Scientist: The starting design is a nanobody against the IPT/TIG domain of BACOVA_02650 from Bacteroides ovatus, with each chain numbered sequentially.

Target: PVVTAVSSTMPVVGSTVTITGQNFIEVSRVNINGEFDIPVGDITTSNTFDEISFVLPQAPTQSGHISVTAIGG

Starting binder: QVQLVESGGGLVQAGASLRLSCAASGSFDEDHPYNIGWYRQAPGKQRELVAAISSGNDSINYADSVKGRFTISRDRAKNMVYLQMNSLKPEDTAVYYCNFFQVPEVSFDVSWGQGTQVTVSS

Structure prediction before any mutation:
């Protein structure tokens, strides 16, 4: 299972969101609040596979959870 | 949860000023940082950031298109956020939404107001 925590302090559209967790190996999907995906090419993964970063491309309309899909589950 | 109510929109001439107000109420996790601010949406366009203010240090983020013309401020005692809009242009015509955005752990907690229409005629 992928464990996700969000560490960004200013999550506005156009800002960088950083997610910390474990086993972010070959990340294939980042979904925001069940509403939209971050394009895979726009996602940066740390060399230690414990952080991913992306620019927030749009505002979610509802509260929700971030989900990350990766091989290292 | 946070509830947001906007006011202050209207129809004005190009070059005029308006001040939008957002009353915030309700409960949220005060131990985590949040942003409160303004987005706008014109017909056929995506909702875009206008200005936002951070909870901890009052750090402010403005869209490039409004820098120097718009000023965001807050009154913490009254739980109010304001957007002073000067030198308004027809391009500023949109529905303006107050927004609360907090990421306490693994969730994006988002609240929006109903929106207030701003129309700038040429």
């Amino acid at each position: 299972p992928v464990v996700t925590a969000v560490s960004s302090t200013m999550p506005v559209v156009g800002s960088t969101v950083t997610i910390t967790g474990q086993n972010f190996i070959e990340v294939s999907r980042v979904n925001i609040n069940g509403e939209f995906d971050i394009p895979v090419g726009d996602i940066t993964t740390s060399n230690t596979f414990d952080e991913i970063s992306f620019v927030l491309p749009q505002a979610p309309t509802q509260s929700g959870h971030i989900s990350v899909t990766a091989i290292g589950g | 949860q946070v509830q947001l109510v906007e006011s202050g929109g209207g129809l004005v001439q190009a070059g005029a000023s308006l001040r939008l107000s957002c009353a915030a109420s309700g409960s949220f996790d005060e131990d985590h940082p949040y942003n409160i601010g303004w987005y706008r949406q014109a017909p056929g366009k995506q909702r875009e950031l206008v200005a936002a203010i951070s909870s901890g240090n009052d750090s402010i983020n403005y869209a490039d298109s409004v820098k120097g013309r718009f000023t965001i401020s807050r009154d913490r005692a009254k739980n109010m956020v304001y957007l002073q809009m000067n030198s308004l242009k027809p391009e500023d015509t949109a529905v303006y939404y107050c927004n609360f955005f907090q990421v306490p752990e693994v969730s994006f907690d988002v609240s929006w107001g109903q929106g207030t229409q701003v129309t700038v005629s040429s």

How does it sit?

Colleague: The prediction cannot place it reliably. All the structures and binding effects here come from computation, not experiment.

Scientist: The first trial changes V103→G and F108→L in the binder's CDR3, neither with known contacts. Is predicted binding diminished?

Colleague: Yes, diminished, and the binder remains unplaced. Both changes remove hydrophobic surface, but no contacts explain the result. The starting design stays the parent, the best so far, on which each trial builds.

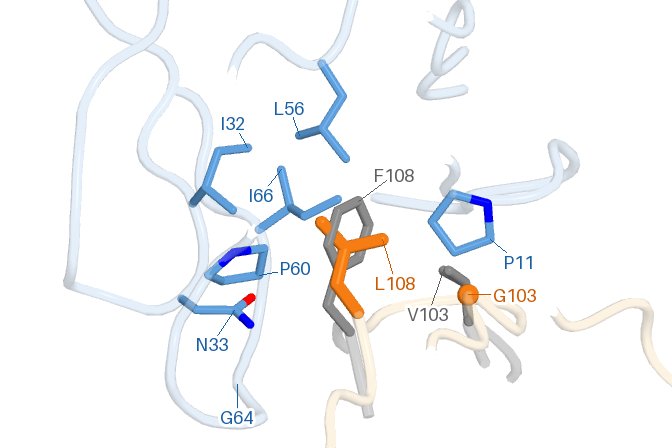
V103→G and F108→L near target P11, I32, P60 and I66, with old side chains gray, new ones orange and target residues blue. Dashes in these pictures mark polar contacts in a single prediction; the description keeps to bonds found in a majority of the models.

Scientist: Is N35→Q in CDR1, also without known contacts, harmful or helpful to the modelled complex?

Colleague: Harmful. Glutamine extends the same amide by a carbon, but there is still no dependable pose to show why that matters.

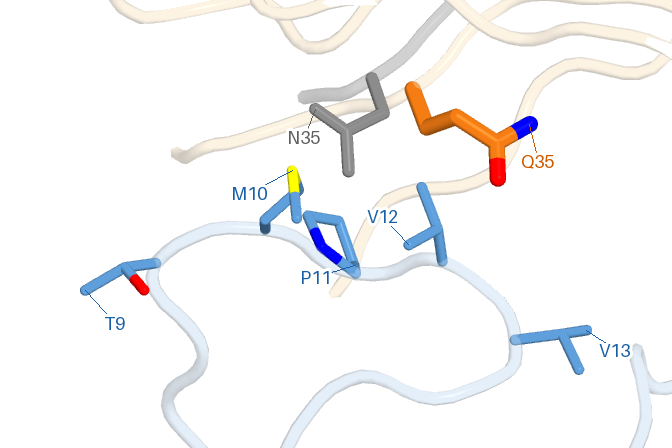
N35→Q with target T9 through V13.

Scientist: Do V103→F and D109→L, both in the unplaced CDR3, disrupt predicted association?

Colleague: No, they promote it, and this becomes the parent. A pose emerges, with F103 against the target's V6, P11 and I66, and L109 just brushing S63. The ring plausibly covers a hydrophobic patch, though removing the charge at 109 may also help; the effects cannot be separated.

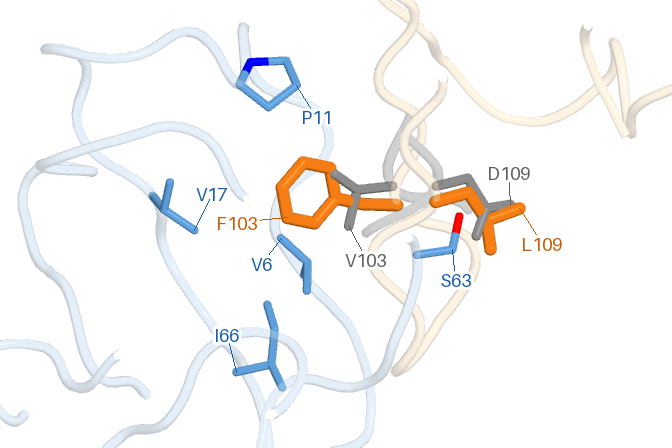
V103→F and D109→L with target V6, P11, V17, S63 and I66.

Scientist: The binder's F108 now lies against target I32, N33, L56, P60 and I66, with backbone hydrogen bonds to N33 and G64. Is F108→L alone predicted to be better, worse or the same?

Colleague: Worse. Leucine keeps those bonds and touches N33 and P60, but loses I32, L56 and I66. It probably fills this hydrophobic site less fully than the ring.

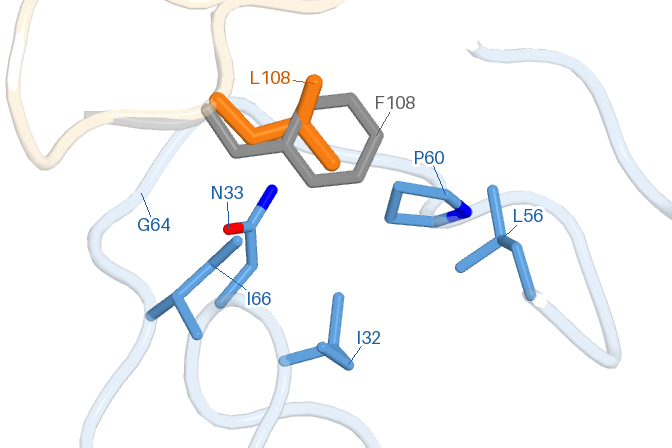
F108→L with target I32, N33, L56, P60, G64 and I66.

Scientist: V110 in CDR3 rests on target P60 and Q62, and its backbone hydrogen-bonds to S63. Does V110→A diminish computed binding?

Colleague: No, it is about the same, and the parent stays. Alanine gives up the packing but keeps the bond, while the binder's F101 gains target P60 and F103 gains V17. Valine's extra bulk appears dispensable.

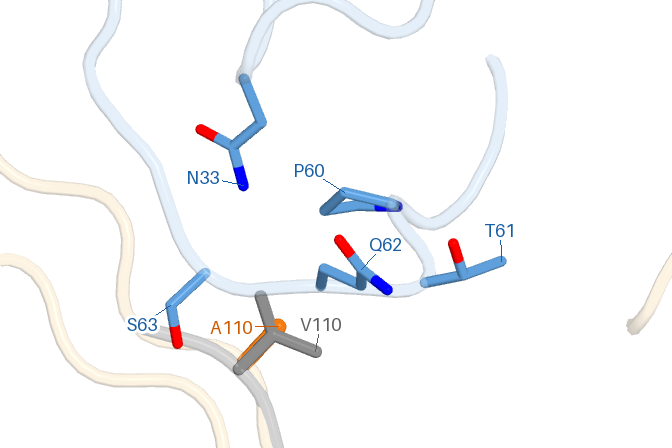
V110→A with target N33 and P60 through S63.

Scientist: Now pair V110→A with F101→R, replacing a CDR3 ring that touches target A59. Harmful or helpful in the prediction?

Colleague: Very harmful; the binder no longer has a reliable placement. Since V110→A alone is tolerated, suspicion falls on arginine, whose charge probably suits this nonpolar surface poorly.

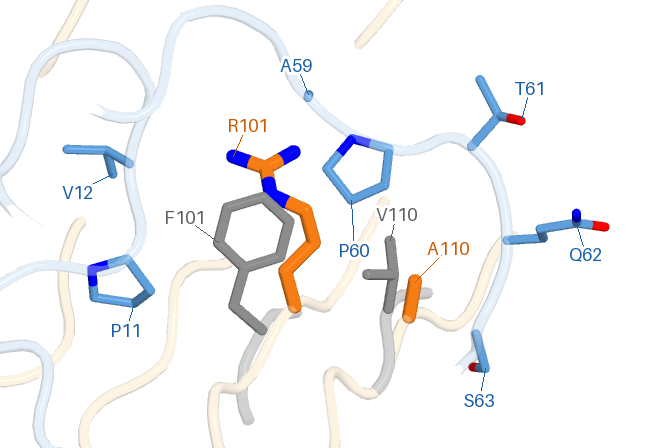
F101→R and V110→A with target P11, V12 and A59 through S63.

Scientist: The binder's N35 contacts target M10, and L109 grazes S63. Do N35→H and L109→G disrupt modelled association?

Colleague: Yes, severely, and the pose becomes uncertain. Histidine may crowd the target loop, or glycine may loosen CDR3. Either could be responsible.

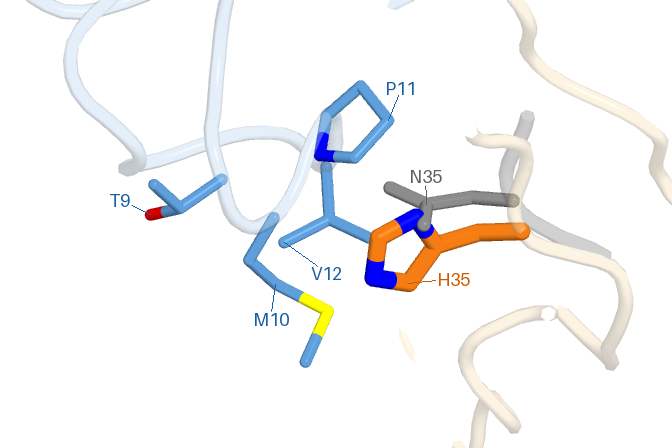
N35→H with target T9 through V12.

Scientist: What about F108→R, at the ring lying among target I32, L56, P60 and I66? Is the prediction better, worse or the same?

Colleague: Far worse, with no trustworthy pose. Burying a charge among those side chains would be costly. Together with the leucine result, this suggests the site prefers a large hydrophobic ring.

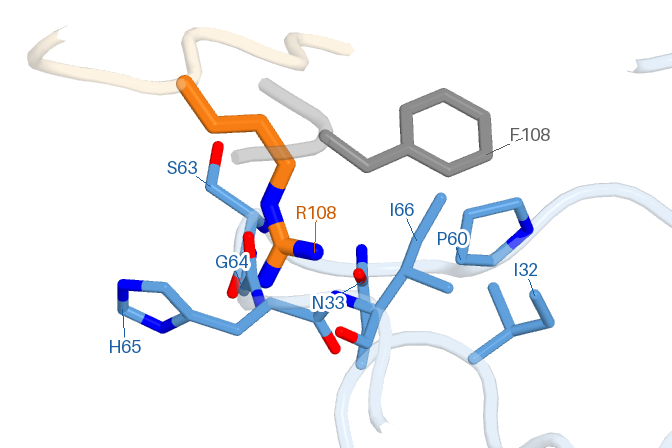
F108→R, laid onto the earlier design's pose, with target I32, N33, P60 and S63 through I66.

Scientist: Does V110→Q, replacing the valine beside target P60 and Q62, diminish expected binding?

Colleague: Yes, greatly, and the binder cannot be placed with confidence. Given that alanine is tolerated, the likely trouble is fitting a longer, polar side chain against that loop.

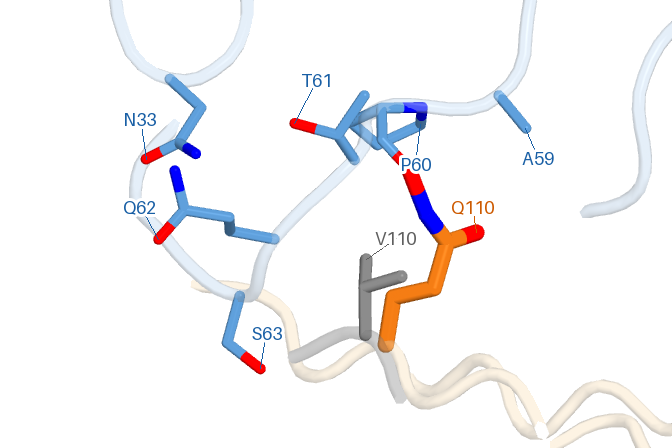
V110→Q with target N33 and A59 through S63.

Scientist: This trial combines V110→N at that same valine with S107→L, where the CDR3 serine skims target G64 and H65. Harmful or helpful to the computed complex?

Colleague: Strongly harmful, again without a settled pose. Asparagine may share glutamine's problem, but leucine's added bulk could also be at fault.

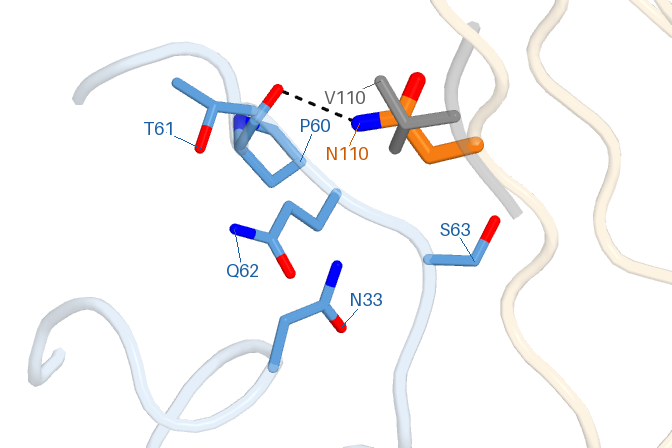
V110→N with target N33 and P60 through S63.

Scientist: E105 in CDR3 makes only glancing contact with target T4, A5 and V6. Does E105→G disrupt predicted association?

Colleague: No, association is promoted, and this is the new parent. G105 forms a backbone-to-backbone hydrogen bond with V6. Shedding the charged side chain and gaining flexibility probably lets the loop approach that strand.

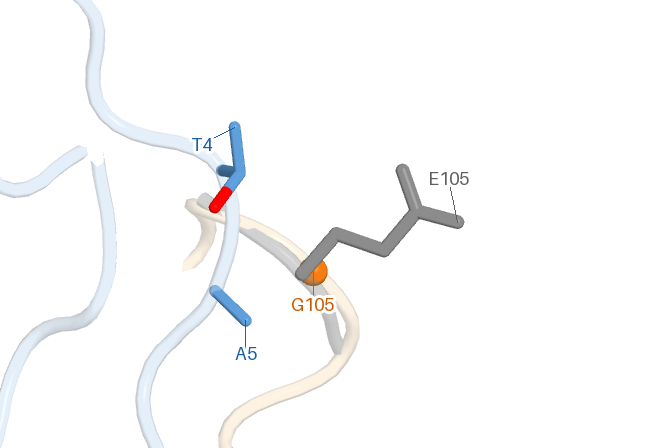
E105→G with target T4 and A5.

Scientist: A52 in CDR2 only just reaches target V12. Is A52→N predicted to be better, worse or the same as the parent?

Colleague: Far worse, although N52 sits more fully against V12 and the binder's N61 gains M10. The contacts don't explain the loss. Perhaps the amide gives up water without finding a hydrogen-bond partner.

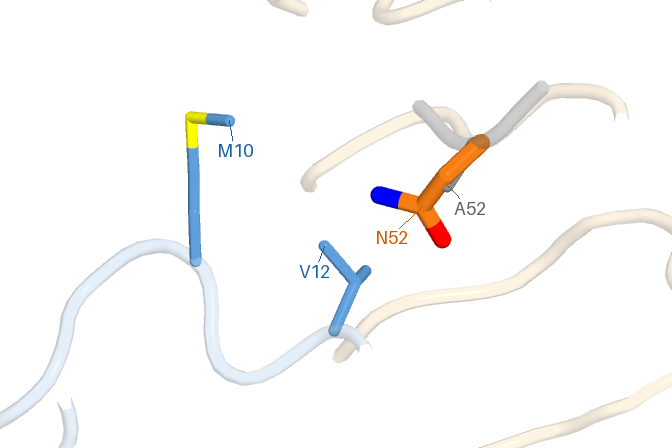
A52→N with target M10 and V12.

Scientist: N61, also in CDR2, lightly touches target V12. Is modelled binding diminished by N61→L?

Colleague: Yes, diminished. Leucine meets M10 and some contacts appear elsewhere, but the binder's F108 loses both target L56 and its hydrogen bond to N33. A sensible local pairing may come at the price of shifting CDR3.

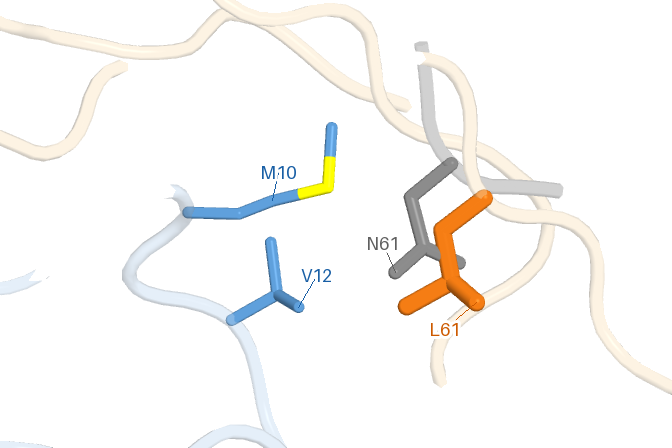
N61→L with target M10 and V12.

Scientist: In this parent, the binder's F101 lies against target P11, V12 and A59. Is F101→M harmful or helpful in the prediction?

Colleague: Neither; it is roughly neutral and is not carried forward. Methionine keeps P11 and A59 but loses V12, while the binder's F103 trades I66 for S8 and V17. Taken with arginine, this suggests that 101 needs hydrophobic bulk, not necessarily a ring.

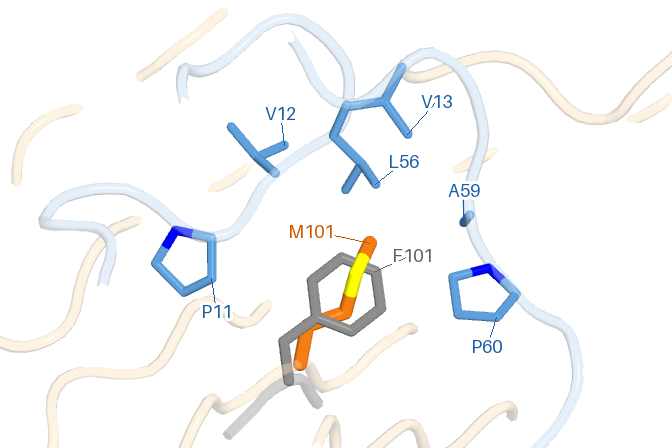
F101→M with target P11, V12, V13, L56, A59 and P60.

Scientist: N35 in CDR1 now rests against target M10 and P11. Does N35→T disrupt computed association?

Colleague: No, it strongly promotes it, so this becomes the parent. Threonine keeps both contacts and adds a hydrogen bond to the backbone of P11. Contacts shift elsewhere too, with the binder's Y39 gaining A59 and F101 moving from A59 to L56. A short side chain probably places its hydroxyl where the larger residues tried here cannot bond comfortably.

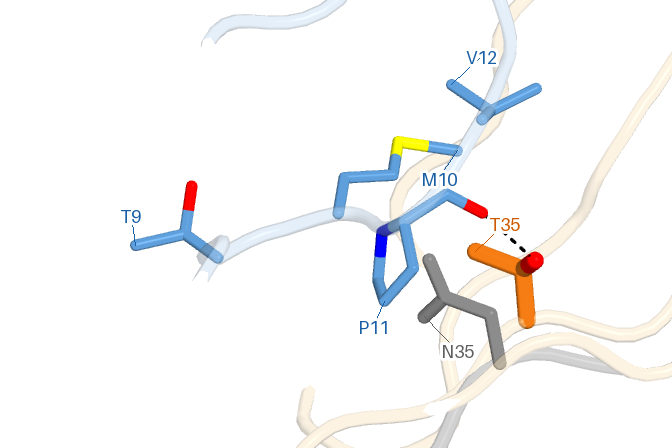
N35→T with target T9 through V12.

Scientist: V106 in CDR3 contacts target T4. Is V106→L expected to be better, worse or the same?

Colleague: Worse, even though leucine reaches V3 and A5 as well as T4. The contacts give no clear reason. Valine's branching close to the backbone may better support the loop's shape beside G105.

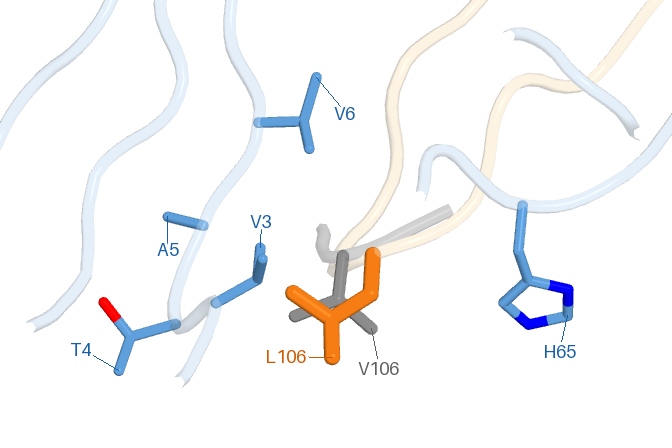
V106→L with target V3 through V6 and H65.

Scientist: I53 in CDR2 grazes target M10, while V110 contacts Q62 and hydrogen-bonds through its backbone to S63. Do I53→V and V110→N diminish predicted binding?

Colleague: Yes, greatly. V53 still grazes M10. N110 keeps valine's contacts, touches P60 and hydrogen-bonds to its backbone, while the binder's Y39 loses A59. Every variant with an amide at 110 fares badly, so the new bond may not repay the cost of burying one, but I53→V cannot be cleared.

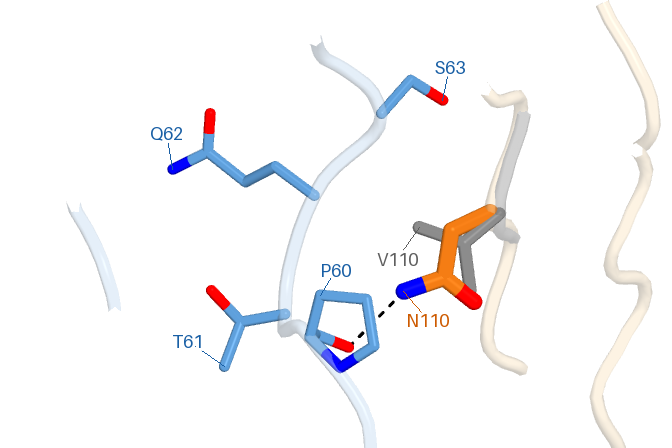
V110→N with target P60 through S63.

Scientist: Which design is best overall?

Colleague: The one carrying V103→F, D109→L, E105→G and N35→T. It is predicted to bind far better than the start, with moderate confidence in its interface.

Final binder: QVQLVESGGGLVQAGASLRLSCAASGSFDEDHPYTIGWYRQAPGKQRELVAAISSGNDSINYADSVKGRFTISRDRAKNMVYLQMNSLKPEDTAVYYCNFFQFPGVSFLVSWGQGTQVTVSS

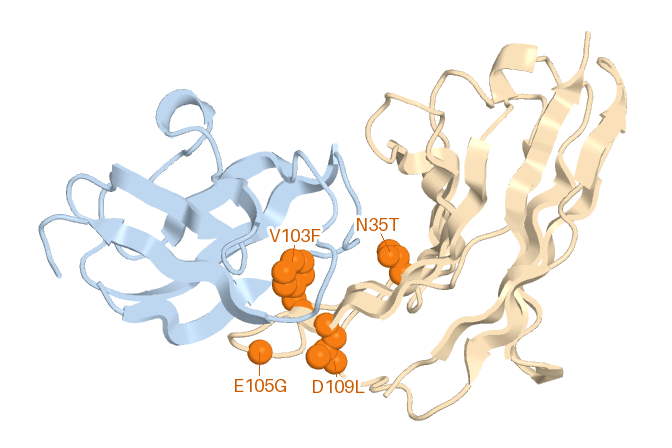
The whole final complex, with the target pale blue, the binder pale orange and side chains that differ from the start as orange spheres.

Scientist: What does this target want from a binder?

Colleague: The predictions favor a hydrophobic CDR3 held by backbone hydrogen bonds. The binder's F108 covers target I32, P60 and I66, and does better than leucine or arginine. F103 lies over V6, P11 and V17, though its benefit is seen only together with L109. Position 101, against P11, L56 and P60, accepts phenylalanine or methionine. The backbones of G105, F108 and V110 bond to target V6, G64 and S63 respectively, with glycine favored at 105 and a small nonpolar residue at 110.

Outside CDR3, they favor threonine at 35, bonding to the backbone of target P11. The framework's Y39 and W112 bond to the backbones of V13 and P60, though neither is varied.

They disfavor arginine at 101 or 108, amides at 52 or 110, and leucine at 61 or 106. Several of those changes add contacts and still lose, so a side chain's fit appears to matter more than how much of the target it touches.